# Minibinder edits against a BamE domain protein

The target was a bacterial protein containing an outer membrane protein assembly factor BamE domain. Its site combined a largely hydrophobic N-terminal helix with strands and loops bearing exposed tyrosines and charged residues. The binder, an 89-residue minibinder, engaged it mainly through helices 2 and 3.

Target sequence: MRKIWCLFLALTLWGCVTYGRDFGTTPVKNIQPNVTTQKEIFGYFGEPVRKGLDSGNETWTYSYHTYQIGQLVDSKELYVVFNKDGTVRSYSFTSK

Starting binder: SLRERFRERLREMRRAIERAEGEERAMMRKVEAEHRRMLLIYELIEEMIEEEPEEERRLLRAMRRTVEKTMRNALEFMRKVLRSAARNQ

Folding the sequences together gives this model.
Amino acid sequence: MRKIWCLFLALTLWGCVTYGRDFGTTPVKNIQPNVTTQKEIFGYFGEPVRKGLDSGNETWTYSYHTYQIGQLVDSKELYVVFNKDGTVRSYSFTSK
Amino acid sequence: SLRERFRERLREMRRAIERAEGEERAMMRKVEAEHRRMLLIYELIEEMIEEEPEEERRLLRAMRRTVEKTMRNALEFMRKVLRSAARNQ
């Protein structure tokens, strides 16, 4: 009886599991290659979860993945590559 | 088995944590720890099913089914996390 109560408590404390930082996706449609600037991207989505290089070009990654007990996985990711002049070279957006 | 797949996924997570840096590393460590606890809960349920009286086994089997469903979703979640981490690595 005591063991099953501990198990029940463990299951009821099972909250939402998340990875990354939530970001609004409405501005994705406003991104224009070779026009939209790095400052505008930061204004749209905030701080990325990762900054890197792709063939010498700066990249920013926005990532958010989550699930709850009994719920389907929900995820979204935005990957942005910048030109040397600070405009967007390309971007990739995926969501479930 | 589901338990073996889950253990393997956790090993993949630990390897990815070794390659990660900064905030991403911390986030992956949190995910790995949460899912290690999930595996421990699953193993405890299986042990209790064999040890407890029949009156309790029905509830334990229901709990196991719920945890197994959650573990399958967790496997997909961790797969997505690993794919995201590998993109720029």

No measurements underlie this account: all structures and outcomes were computed. Each variant was built on and compared with the baseline, the best design up to that point. Edited residues are always the binder's, and their contact partners the target's.

## 1. p.Met63Leu and p.Phe77Met

In helix 3, Met63 lay against target Leu7, Phe8 and Leu11, while Phe77 covered Val17, Thr18, Tyr19, His65, Thr66, Tyr67 and Val73. With these edits, the binder appeared in modelling to outbind the starting design, and it became the baseline.

Leu63 retained only Leu11, and Met77 gave up Thr66 and Val73. Binder Lys30 gained a hydrogen bond to the Thr18 backbone. Flexible methionine may have settled better among the aromatic rings, though neither edit was tested alone.

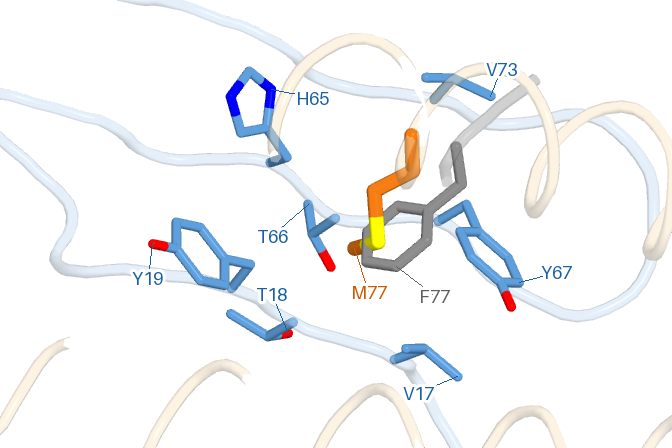
p.Phe77Met beside target Val17, Tyr19, His65 and Tyr67, with the old side chain gray, the new one orange and target residues blue. Only one of the repeated predictions is pictured each time, with dashes for its possible hydrogen bonds; some don't hold up in repeat predictions, and the text doesn't count them.

## 2. p.Glu23Lys and p.Thr70Asn

Glu23 in helix 2 formed a salt bridge with target Arg21. Thr70 in helix 3 touched Trp14, Tyr67 and Ile69 and hydrogen-bonded to the Gly70 backbone. Against the baseline, predicted binding was far inferior.

Lys23 found no stable partner, and Asn70 lost Tyr67. A positive charge facing arginine and the loss of threonine's methyl group were both plausible costs.

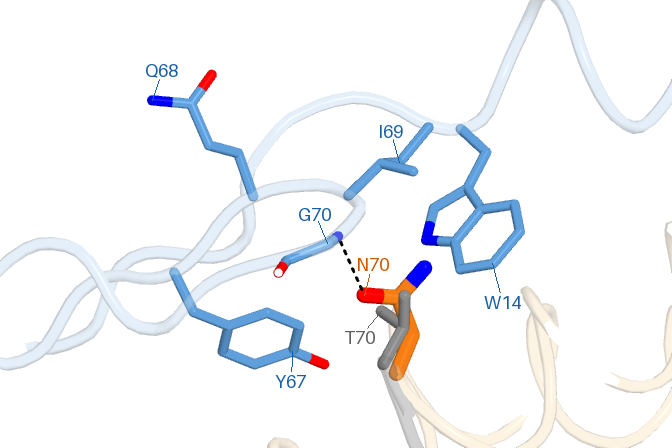
p.Thr70Asn with target Trp14, Tyr67, Ile69 and Gly70.

## 3. p.Glu34Phe, p.Ile45Leu and p.Glu51Ala

Along helix 2, Glu34 touched target Val17, Ile45 touched Leu7, and Glu51 paired with Lys3. The edits left a much weaker predicted binder.

Phe34 spread across Gly15, Cys16, Val17 and Tyr67, and Leu45 kept Leu7, but Ala51 could not form the salt bridge. That loss, or disturbance from the new ring, may have outweighed the added packing.

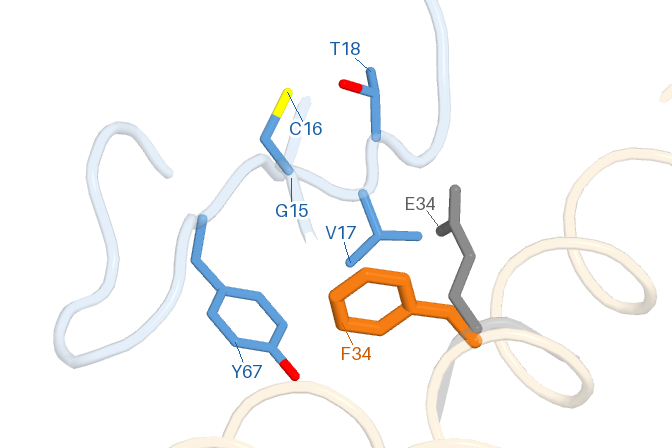
p.Glu34Phe with target Gly15, Cys16, Val17 and Tyr67.

## 4. p.Lys30Thr, p.Glu47Gln and p.Ser84Arg

Lys30 hydrogen-bonded to the target's Thr18 backbone, Glu47 grazed Lys3, and Ser84 in helix 3 hydrogen-bonded to Arg50 and Glu77. Adding these edits was expected to make binding much weaker.

No reliable bound arrangement emerged. A long, positive side chain replacing serine beside Arg50 was one possible cause.

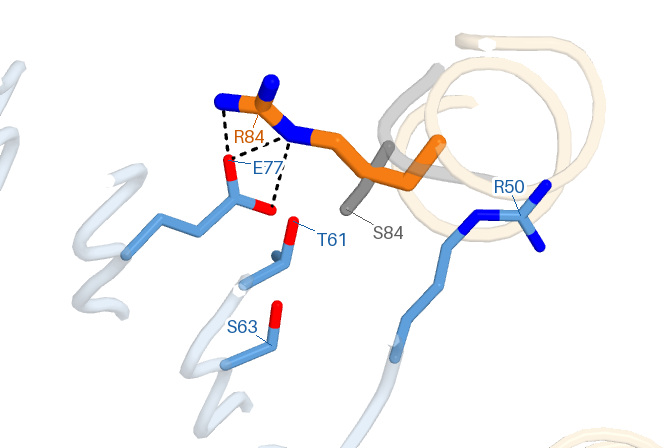
p.Ser84Arg with target Arg50, Thr61, Ser63 and Glu77.

## 5. p.Lys80Arg and p.Arg87Phe

Late in helix 3, Lys80 lay against target His65 and hydrogen-bonded to Ser75, while Arg87 paired with Glu77 and rested on Tyr79. So edited, the binder appeared in modelling to fall far short of the baseline.

Arg80 kept both contacts and added Lys96, a like charge. Phe87 only brushed Tyr79, and the missing salt bridge probably contributed.

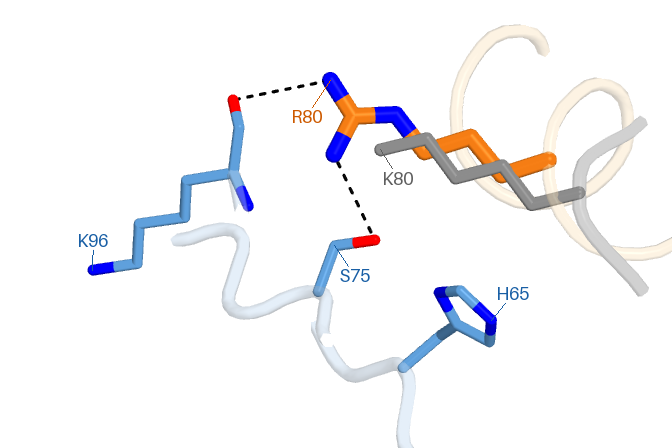
p.Lys80Arg with target His65, Ser75 and Lys96.

## 6. p.Val31Leu, p.Glu51Asp and p.Ala74Leu

Val31 in helix 2 sat on target Tyr19, Glu51 paired with Lys3, and Ala74 in helix 3 sat on Tyr67. Predicted binding proved inferior to the baseline's.

Both leucines kept their tyrosines, and Leu74 added Val17, but binder His35 lost Tyr67, perhaps through crowding. Asp51 lost Lys3 despite retaining the charge, suggesting that reach mattered.

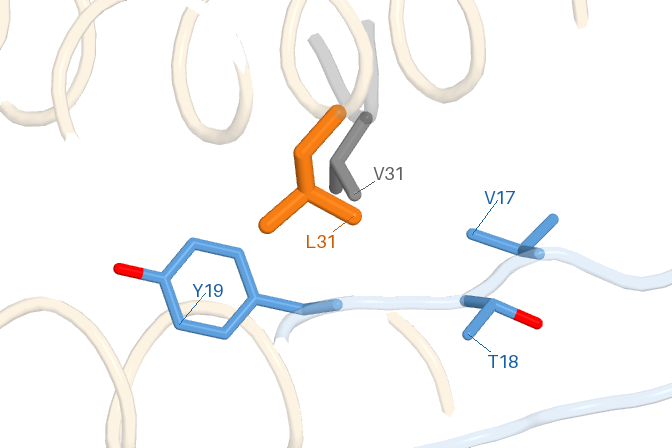
p.Val31Leu with target Val17, Thr18 and Tyr19.

## 7. p.Leu63Tyr, p.Lys80Gln and p.Arg87Met

Leu63 touched target Leu11, Lys80 engaged His65 and Ser75, and Arg87 engaged Glu77 and Tyr79. These edits yielded a weaker predicted binder.

Tyr63 added Leu7, but Gln80 kept only His65 and Met87 only Tyr79. Binder Asn88 also lost its hydrogen bond to Tyr79. Extra packing apparently did not repay the lost polar bonds.

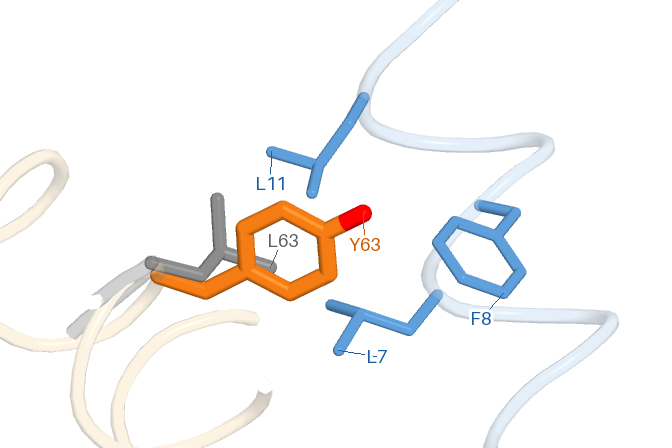
p.Leu63Tyr with target Leu7, Phe8 and Leu11.

## 8. p.Leu44Met, p.Val67Leu and p.Met77Phe

Leu44 and Val67 only skimmed target Leu7 and Trp14, respectively, while Met77 nestled among Val17, Thr18, Tyr19, His65 and Tyr67. The edits were expected to weaken binding greatly.

Met44 settled on Leu7, Leu67 had no lasting contact, and Phe77 regained Thr66. Binder Lys30 lost the hydrogen bond gained in variant 1. This fitted a preference for methionine at 77 without proving one.

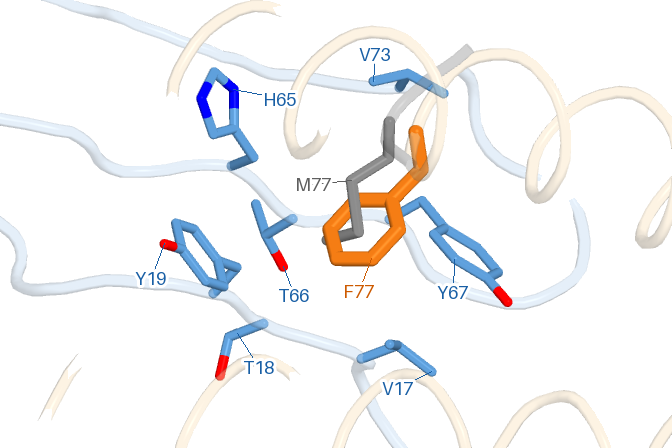
p.Met77Phe with target Val17, Tyr19, His65, Thr66 and Tyr67.

## 9. p.Met38Ser and p.Glu47Gln

In helix 2, Met38 lay against target Trp14 and Tyr67, and Glu47 grazed Lys3. With both edits, the modelled binder underperformed the baseline by a wide margin.

Ser38 touched and hydrogen-bonded to Trp14 but lost Tyr67, and Gln47 had no steady partner. Small, polar serine was probably a poor substitute for methionine against two aromatic rings.

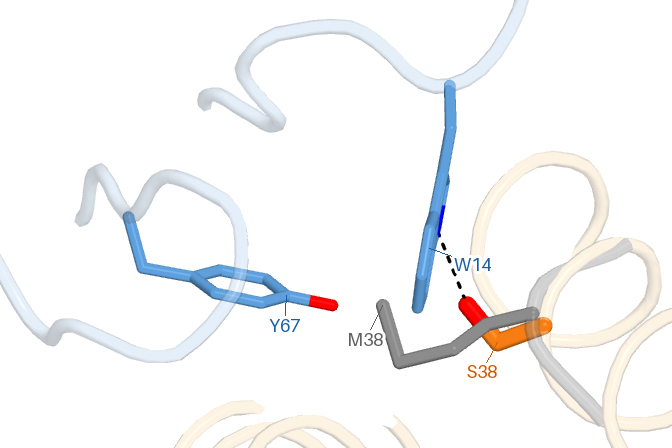
p.Met38Ser with target Trp14 and Tyr67.

## 10. p.Glu24Met and p.Lys69Ala

Glu24 in helix 2 lay against target Arg50 in a salt bridge, while Lys69 in helix 3 brushed Gly70. Set against the baseline, computed binding was far poorer.

The complex could not be modelled with confidence. Removing Arg50's charge partner seemed the likelier cause.

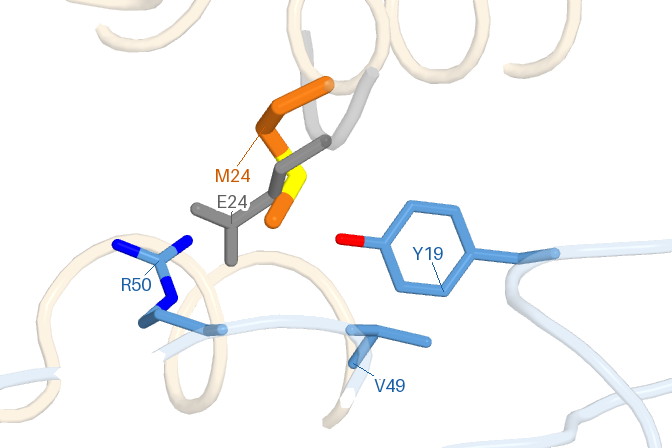
p.Glu24Met with target Tyr19, Val49 and Arg50.

## 11. p.Glu24Ile and p.Val81Trp

Glu24 paired with target Arg50, and Val81 in helix 3 rested on Tyr19. The edits left the binder much weaker in prediction.

Again, no dependable placement was found. Isoleucine could not supply the salt bridge, and tryptophan may have been too bulky beside Tyr19.

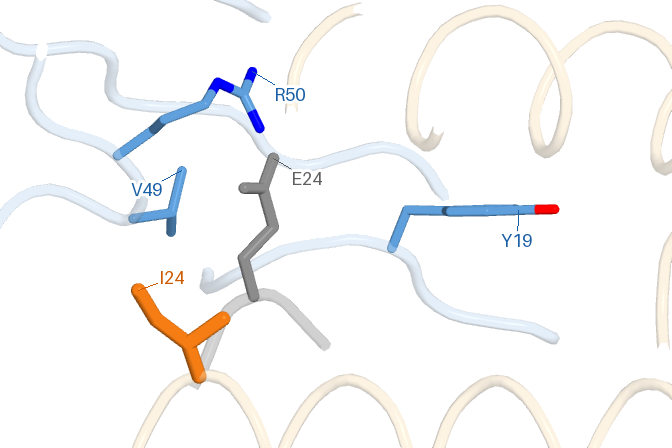
p.Glu24Ile with target Tyr19, Val49 and Arg50.

## 12. p.Val67Leu, p.Ser84Gln and p.Ala85Asp

Val67 skimmed target Trp14, Ser84 hydrogen-bonded to Arg50 and Glu77, and Ala85 grazed Arg50. Adding these edits was expected to loosen binding.

Leu67 brushed Leu13, Gln84 switched to Thr61 and Ser63, and Asp85 formed a salt bridge with Arg50. The new bonds apparently did not replace those made by the compact serine.

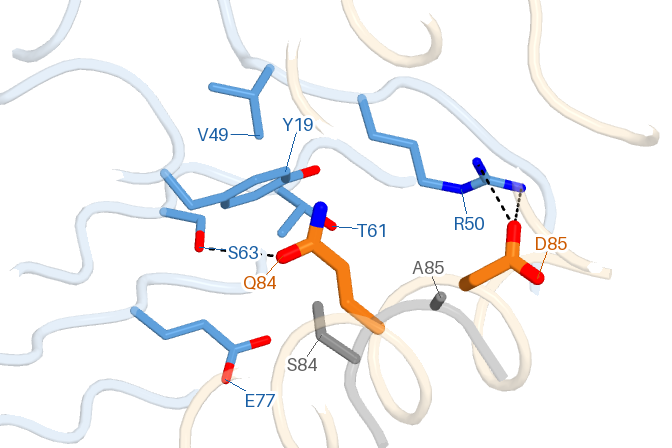
p.Ser84Gln and p.Ala85Asp with target Arg50, Thr61, Ser63 and Glu77.

## 13. p.Met27Leu, p.Ala74Val and p.Arg87Gln

Met27 in helix 2 covered target Tyr19, Gly20 and Val49, Ala74 touched Tyr67, and Arg87 engaged Glu77 and Tyr79. With these edits, the binder appeared in modelling to trail the baseline badly.

Its position on the target was uncertain, so contacts offered no explanation. Branching at 27 or 74, or the lost charge at 87, could have contributed.

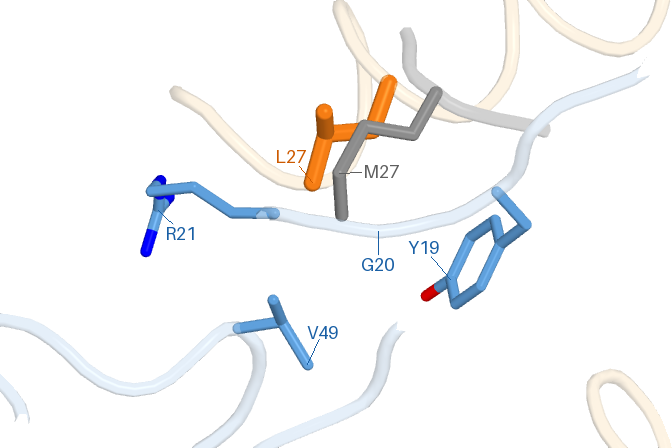
p.Met27Leu with target Tyr19, Gly20 and Val49.

## 14. p.Glu23Lys and p.Arg87Tyr

Glu23 paired with target Arg21, while Arg87 paired with Glu77 and touched Tyr79. Predicted binding was far inferior to the baseline's.

Lys23 placed a positive charge near Arg21, and Tyr87 kept only Tyr79. Two salt bridges vanished and a likely repulsion appeared, which could explain the drop.

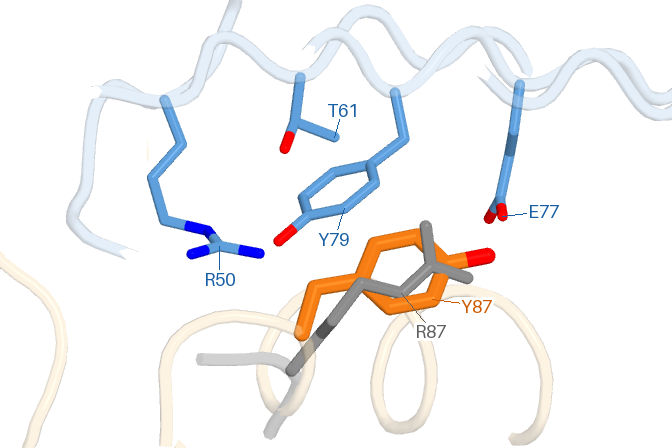
p.Arg87Tyr with target Arg50, Glu77 and Tyr79.

## 15. p.Glu23Phe, p.Ile45Leu and p.Thr66Leu

Glu23 paired with target Arg21, Ile45 touched Leu7, and Thr66 in helix 3 grazed Ile69 and Gly70. The edits left a stronger predicted binder, which became the baseline.

Phe23 lay against Gly20, Arg21 and Val49, Leu66 settled on Ile69, and Leu45 only brushed Leu7. An aromatic ring can pack against arginine without lysine's repulsion, and leucine suits a hydrophobic neighbour. Either could have helped, but neither was isolated.

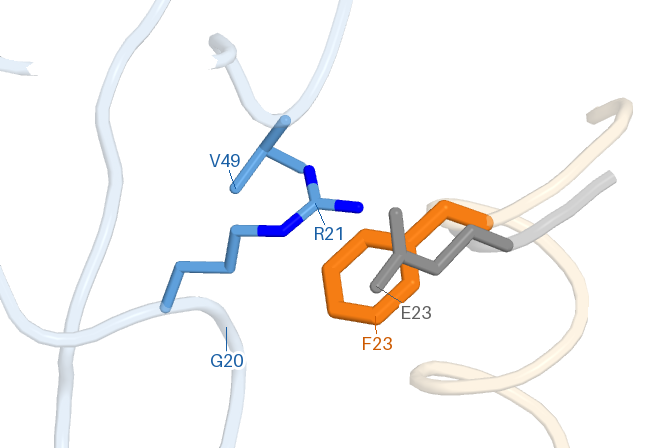
p.Glu23Phe with target Gly20, Arg21 and Val49.

## 16. p.Glu24Met and p.Ala74Gly

Glu24 now touched target Val49 besides pairing with Arg50, and Ala74 sat on Tyr67. Adding these edits was expected to make binding much weaker.

As with every replacement of Glu24, no convincing complex emerged, again implicating its salt bridge. Glycine may also have loosened helix 3 and left a gap at Tyr67.

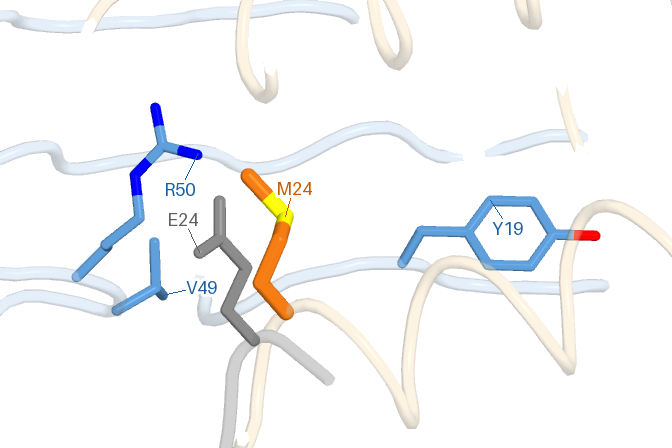
p.Glu24Met with target Tyr19, Val49 and Arg50.

## The final design and the target's preferences

Variant 15 was the best overall, carrying p.Glu23Phe, p.Ile45Leu, p.Met63Leu, p.Thr66Leu and p.Phe77Met. Its interface was confidently modelled, and its predicted binding far exceeded the starting design's.

Final binder: SLRERFRERLREMRRAIERAEGFERAMMRKVEAEHRRMLLIYELLEEMIEEEPEEERRLLRALRRLVEKTMRNALEMMRKVLRSAARNQ

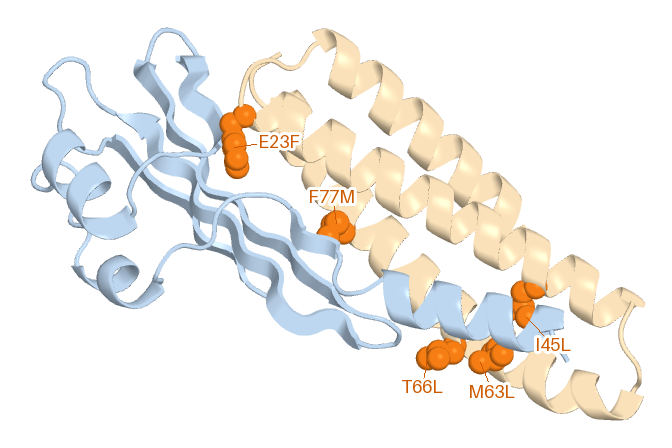
The final complex, with the target pale blue, the binder pale orange and side chains differing from the start as orange spheres.

Since edits always came in groups, preferences at single positions remained inferences. The predictions favored a hydrophobic centre, with binder Met27, Val31, Met38, Ala74, Met77 and Val81 covering target Trp14, Val17, Tyr19 and Tyr67. Around it, they favored leucines at binder 63 and 66 against target Leu11 and Ile69, and an aromatic ring at 23 beside target Arg21.

They also favored keeping the polar anchors: binder Glu24 with target Arg50, Glu51 with Lys3, Arg87 with Glu77, Lys80 with Ser75, and a small Ser84 between Arg50 and Glu77. The changes they disfavored were lysine at binder 23, removal of the charge at 24 or 87, shorter side chains at 38 or 51, longer ones at 84, and either added bulk or glycine at 74.